Mutating a nanobody against a mycobacterial amidase

The target is an amidase from Mycobacterium sp. 852002-40037_SCH5390672, possibly just one domain of it: MLRKQPAAVLAVSVLLLAACSQSRPVATTAAPTTAMSTAPAAPVHGNQVAIDGFAFEPASVTVAAGTTVTWTNRDEEPHTVAASDGSFHSPGMGTGATFAHTFSTAGTFDYVCSIHPMMRGTVVVTG

The starting binder is a 124-residue nanobody: QVQLVESGGGLVQPGGSLRLSCAASGFISRIYYMAWFRQAPGKEREGVSWLGLRTGRTTYVDSVKDRFTISRHNANNTVYLQMNMLKPEDTAIYYCAAIEFESGSPYFDFSMYWGQGTQVTVSS

Structure prediction before any mutation:
């Protein structure tokens, strides 16, 4: 018997925590609304992450609290952005898809592609 | 709607080889990846290798690069994992997985289908 594990479409990704980290808000076919930043403007420089060659580039980004970070998938293969602590999870991201999340609280946020968990990244948020 | 059956596991000595097979059946037209995961005793399930069914692109975790090869046989919808130079740390239950995405949009849920697993034991 097959087990089906729908990936949580987050993300809206943006919204709420999944109770189950392997699924998640099967949120939307649309970009998450929290991808639209409502936080005070922070410098946009250094807050973009490409997904390219099965890697997050840069693998670590440092931003001030209140910054929105945007991921863009440049691979032909689909990927996700999934926080290890469950605090955000993108939907499946096809080629050219974007996902954004606003980091309101200082901390270190590790994430992976939930399809390819060896793909790792980190957002360091300074207060 | 997708069924996956693994076979080919067994007991092998260090340095040996095994070939795992995963026969896929059912409605497979929306499957983007076939993959192998493994779960060692007392550890979380981890990815091993992925095959993009539309692109043919293969990906491996570093610990198995140059030892494992994922491939497919289109005629019978079977994906293989050739495992060479096996080490005791490769001991695990190996699971076949299929990853389904909706076609035609960059923003989708995806679903993972899992087989039942096949045991690989590497010991002298």
């Amino acid at each position: 018997m097959l087990r089906k594990q729908p990936a949580a479409v987050l993300a809206v990704s943006v919204l709420l925590l999944a109770a189950c980290s392997q699924s998640r808000p099967v949120a939307t076919t649309a970009a998450p609304t929290t991808a639209m930043s409502t936080a005070p403007a922070a410098p946009v420089h250094g807050n973009q992450v490409a997904i390219d060659g099965f890697a997050f580039e840069p693998a670590s980004v440092t931003v001030a609290a209140g910054t929105t970070v945007t991921w863009t998938n440049r691979d032909e293969e689909p990927h996700t952005v999934a926080a290890s602590d469950g605090s955000f999870h993108s939907p499946g991201m096809g080629t050219g898809a974007t996902f954004a999340h606003t980091f309101s609280t200082a901390g270190t946020f590790d994430y992976v592609c939930s399809i390819h968990p060896m793909m790792r990244g980190t957002v360091v948020v300074t207060g | 709607q997708v069924q996956l059956v693994e076979s080919g596991g067994g007991l092998v000595q260090p340095g040996g080889s095994l070939r795992l097979s995963c026969a896929a059946s059912g409605f497979i037209s929306r499957i983007y990846y076939m993959a192998w995961f493994r779960q060692a005793p007392g550890k979380e399930r981890e990815g091993v290798s992925w095959l993009g069914l539309r692109t043919g692109r293969t990906t491996y975790v570093d610990s198995v690069k140059d030892r494992f090869t994922i491939s497919r046989h289109n005629a019978n919808n079977t994906v293989y994992l050739q495992m060479n130079m096996l080490k005791p740390e490769d001991t695990a239950i190996y699971y076949c997985a299929a990853i389904e995405f909706e076609s035609g949009s960059p923003y989708f849920d995806f679903s993972m289908y899992w087989g039942q697993g096949t045991q690989v034991t590497v010991s002298s």

The site is made of target loops, with a hydrophobic patch (F54, P78, I115, P117, M118) alongside an acidic run (D75, E76, E77) and H116. The nanobody covers these mainly with CDR1 and CDR2, while CDR3 reaches toward target G92 and G94. Both chains are numbered sequentially, so these are not Kabat or IMGT positions, and mutations are always in the binder. Every structure and outcome here is a computed prediction, untested at the bench.

1. The first variant combines Y33K, W50D and T59I. Y33 lies against target E77, P78, I115 and H116, W50 covers I115 through M118, and both hydrogen-bond to target backbone. T59 touches F54 and M118. Predicted affinity decreases sharply from the start, and no reliable pose emerges. Replacing two central aromatics with charges probably strips the cover from the hydrophobic patch.

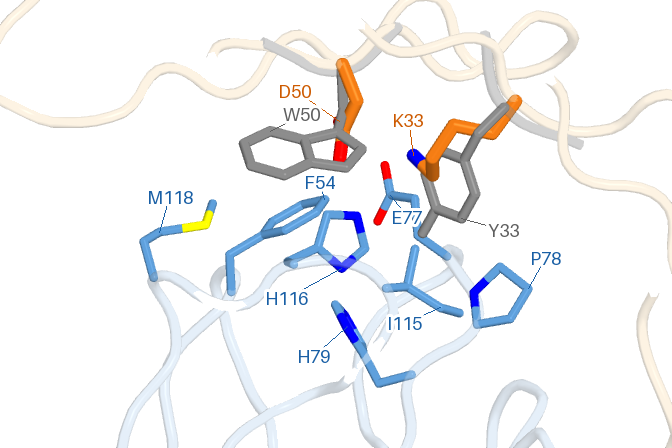
Y33K and W50D overlaid on the starting pose near target E77, P78, I115 and H116, with old side chains gray, new ones orange and target residues blue. Each close-up shows one of several predicted models, with close polar atoms joined by dashes; some don't hold up in repeat predictions, and the text doesn't count them.

2. Next come Y32E, F108Y and D109G. Y32 rests on target P78, F108 makes a backbone hydrogen bond with G92, and D109 has no lasting contact. The set is predicted to be harmful, and its placement is uncertain. A glycine might loosen CDR3, but the contacts cannot settle the cause.

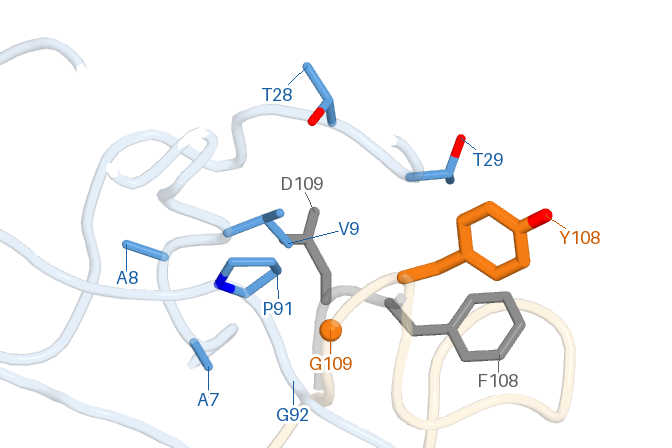
F108Y and D109G overlaid on the starting pose, with target P91 and G92.

3. This variant carries R57Y, T59D and F101W. R57 forms salt bridges with target D75 and E77 and, like T59, leans on F54. F101 sits against P78 and I115. Predicted affinity decreases, with no dependable pose. Removing a positive charge and adding a negative one near the acidic run is a plausible reason.

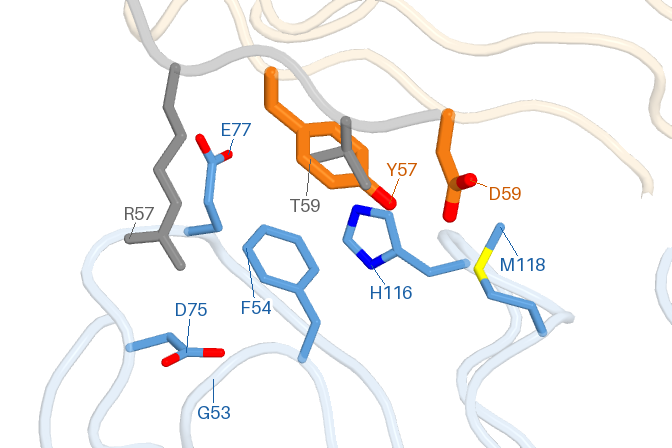
R57Y and T59D with target F54, D75, E77 and M118.

4. T59W, F110K and S111L alter residues that touch target F54 and M118, T80 and I115, and K4, respectively. Together they are predicted to be harmful, and the binder cannot be placed with confidence. Lysine is probably a poor substitute for a ring against I115, and tryptophan may be too large at 59.

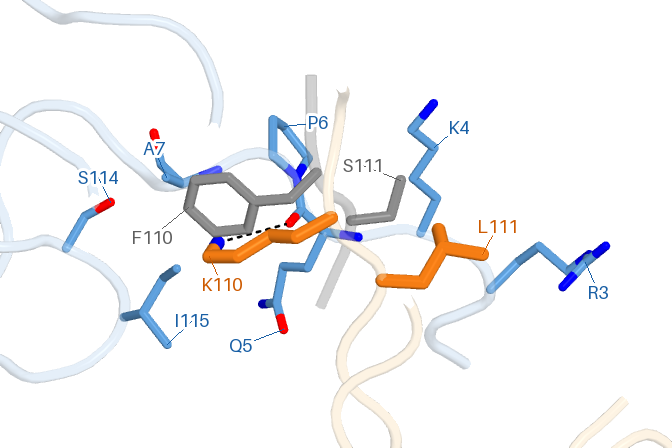
F110K and S111L with target K4, Q5 and I115.

5. T59I and F108Y return, now with Y113A. T59 contacts target F54 and M118, F108 bonds to the G92 backbone, and Y113 only grazes R3. The combination is predicted to be harmless but no improvement, so the start remains the running best. The pose shifts, yet I59 keeps the same partners, and Y108 keeps its bond while settling against G92 and G94. This suggests that the companion mutations drove the losses in variants 1 and 2.

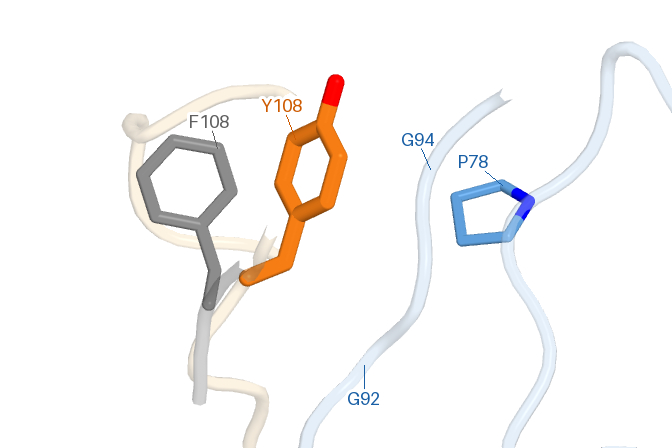
F108Y with target P78, G92 and G94.

6. Here the mutations are Y33E, Y107N and F108Y. Y33 spans target E77, P78, I115 and H116, Y107 touches A97 and hydrogen-bonds to T98, and F108 bonds to G92. Predicted affinity increases, and this becomes the running best. E33 hydrogen-bonds to H116, N107 touches P91, and Y108 retains the backbone bond, although W50 loses its packing against I115. A carboxylate suits a histidine partner and may repay the lost ring, but no variant isolates its contribution.

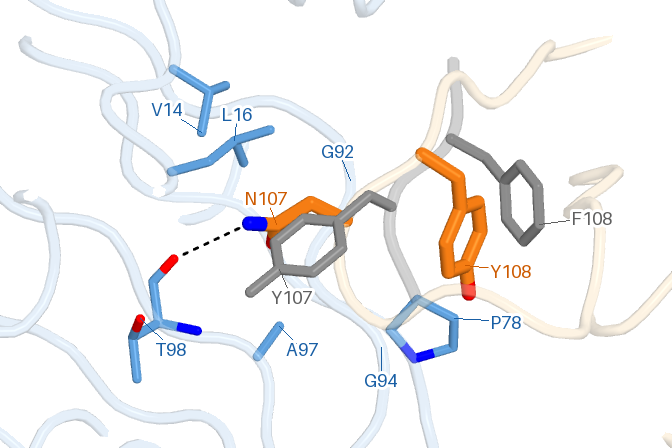
Y107N and F108Y with target G92, G94, A97 and T98.

7. On that new background come E33I, P106L and M112P. E33 bonds to target H116, P106 has a backbone bond with G94 and touches A97, and M112 brushes R3 through Q5. The variant is predicted to be harmful. L106 preserves the proline's contacts, whereas I33 gives up H116 for P78 and P112 makes no stable contact. The missing histidine bond is a likely cost, though a new proline could also strain CDR3.

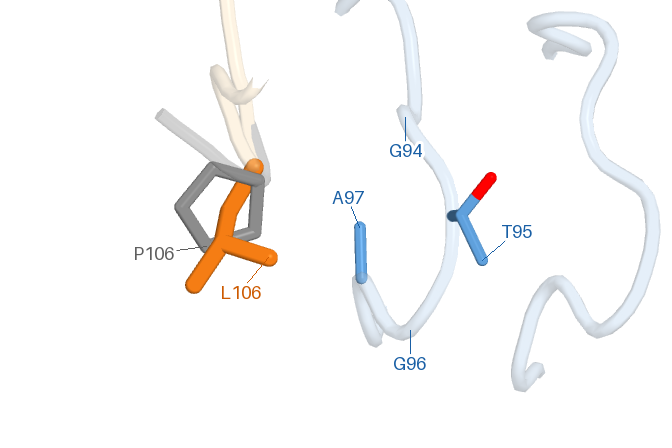
P106L with target G94 and A97.

8. D109S, M112L and Y113F affect the periphery, where D109 has no steady partner and the other two skim the target's N-terminus. Predicted affinity decreases. The pose moves, L112 meets target A7, F113 still grazes R3, and S109 stays unengaged. These small contact changes do not explain the loss.

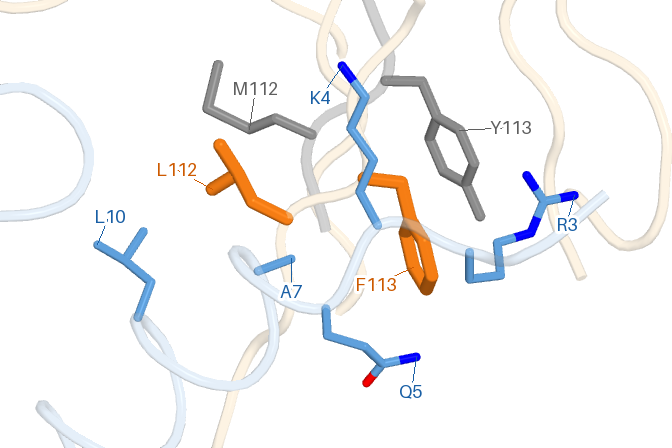
M112L and Y113F with target R3, K4, Q5 and A7.

9. P106L is now paired with S111T and M112K. P106 contacts target G94 and A97, S111 touches K4, and M112 lightly meets R3 through Q5. Predicted affinity increases greatly, making this the running best. None of the new residues holds a steady contact. Instead the pose shifts: binder E33 and T55 gain packing against target E77, Y108 trades its G92 bond for contact with H89 and P91, and F101 now lies on P78, G92 and G94. The benefit probably comes from reseating the binder. P106L also appeared in variant 7, so it does not guarantee a gain.

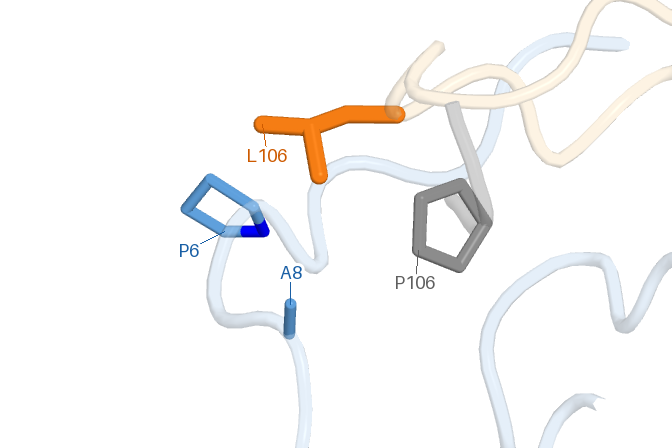
P106L, with the previous binder overlaid on the new pose and target P6 and A8 drawn.

10. The next set is E33R, G52N and T111S. E33 touches target E77 and bonds to H116, G52 just reaches E77, and T111 has no regular partner. The variant is predicted to be very harmful and yields no trustworthy pose. Arginine might seem suited to E77, but it removes the carboxylate that pairs with H116, and a side chain at 52 may crowd the interface.

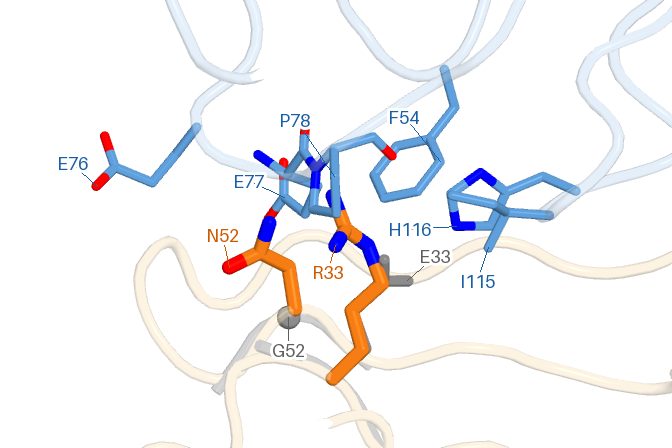
E33R and G52N overlaid on the earlier pose, with target E76, E77 and H116.

11. G52H, R54G and D109N change residues with little direct contact: G52 grazes target E77, R54 grazes E76, and D109 holds nothing steadily. Predicted affinity decreases steeply, leaving the pose unresolved. Position 52 may lack room for a side chain, and losing R54 removes positive charge near the acidic run. Both explanations are tentative.

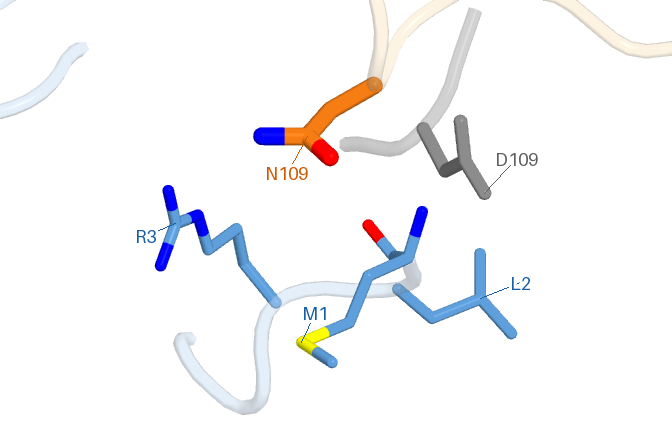
D109N overlaid on the earlier pose, with target M1, L2 and R3.

12. With E33M, F101I and D109Y, the contacts at stake are those of E33 with target E77 and H116, and of F101 with P78, G92 and G94. D109 has none that persist. A large decrease in affinity is predicted, again without a credible pose. Methionine cannot reproduce the glutamate's bond to histidine, which may account for part of it.

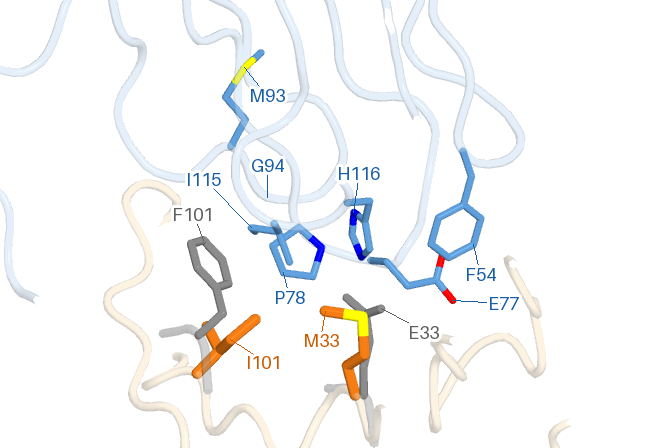
E33M and F101I overlaid on the earlier pose, with target E77, P78, G94 and H116.

13. This variant has E33A, N107F and Y108F. E33 engages target E77 and H116, N107 no longer has a stable contact, and Y108 rests on H89 and P91. The mutations are predicted to be strongly harmful, and the binding mode is uncertain. Loss of the H116 bond is the common thread with variants 7, 10 and 12, although each has other changes too.

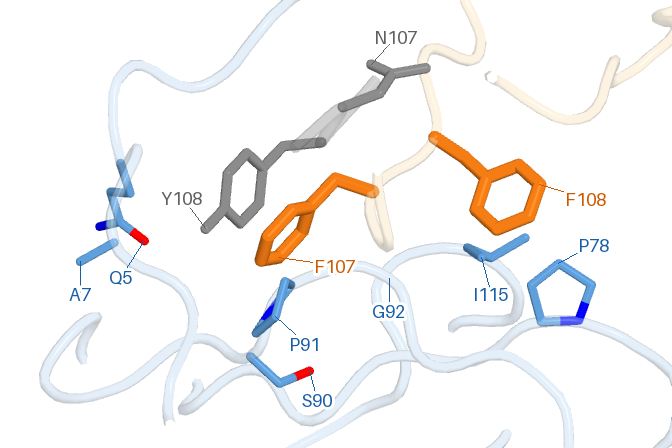
Y108F and N107F overlaid on the earlier pose, with target S90, P91 and G92.

14. T55S, F101L and D109E are all fairly conservative. T55 touches target E76 and hydrogen-bonds to E77, F101 covers P78, G92 and G94, and D109 is unpartnered. Predicted affinity decreases by a wide margin. S55 keeps the E77 bond and adds a backbone bond to E76, while L101 loses G94 and E109 remains free. The pose also shifts, separating binder E33 from target E77 and binder I99 from target I115. That lost packing may outweigh the extra bond.

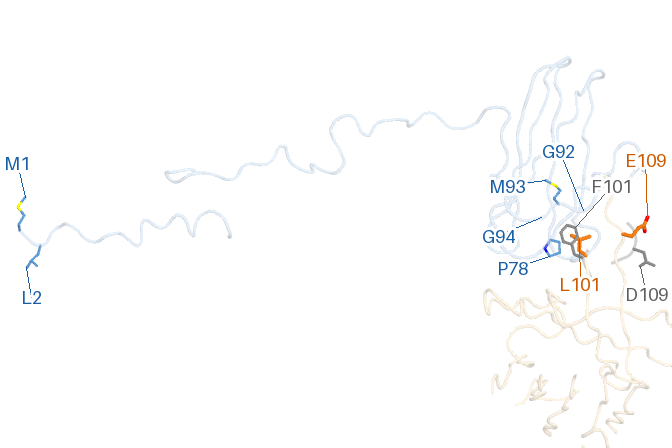
F101L and D109E with target P78, G92 and G94.

15. Y32D, F101L and Y108F replace rings that sit on target P78, on P78, G92 and G94, and on H89 and P91, respectively. The set is predicted to be harmless, with no gain, so the running best stays. D32 still touches P78, L101 keeps P78 and G92, and F108 keeps H89, while binder T55 loses its packing on E77. Since F101L and Y108F are tolerated here, their companions look more responsible in variants 13 and 14.

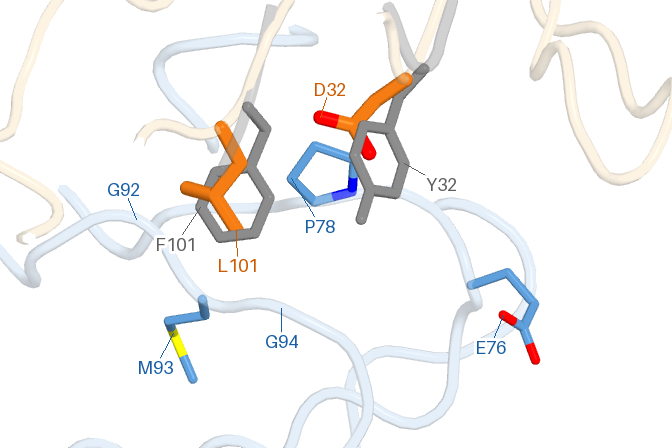
F101L and Y32D with target E76, P78 and G92.

The best design overall is variant 9, which carries Y33E, P106L, Y107N, F108Y, S111T and M112K. Its predicted affinity is far above the start's, and its interface is modelled with confidence: QVQLVESGGGLVQPGGSLRLSCAASGFISRIYEMAWFRQAPGKEREGVSWLGLRTGRTTYVDSVKDRFTISRHNANNTVYLQMNMLKPEDTAIYYCAAIEFESGSLNYDFTKYWGQGTQVTVSS

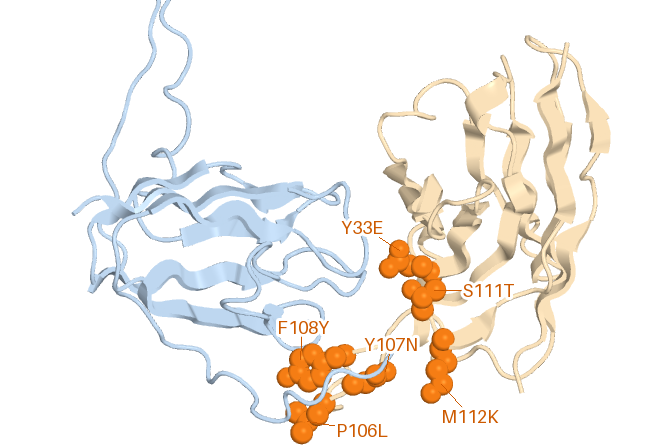
The final complex, with the target pale blue, the binder pale orange and side chains that differ from the start as orange spheres.

The predictions favor hydrophobic cover with a few well-placed polar groups. Binder W50 supplies a large ring over target H116, P117 and M118 and bonds to the I115 backbone, while binder I99 and F110 pack against I115. Glutamate is favored at 33, facing target H116. Toward the acidic run, keep R57 for its salt bridge with D75 and T55 for its bond to E77. Position 59 accepts threonine or isoleucine against F54 and M118. There is also latitude at 32 (tyrosine or aspartate), 101 (phenylalanine or leucine) and 108 (tyrosine or phenylalanine).

The predictions argue against charges at 50, 59 or 110, side chains at 52, and hydrophobic or basic replacements for E33, though each was tested only alongside other mutations. Residues without steady contacts also deserve care: every variant that changes D109 has lower predicted affinity, and the largest predicted gain comes from L106, T111 and K112 together, which seem to act through how the nanobody sits.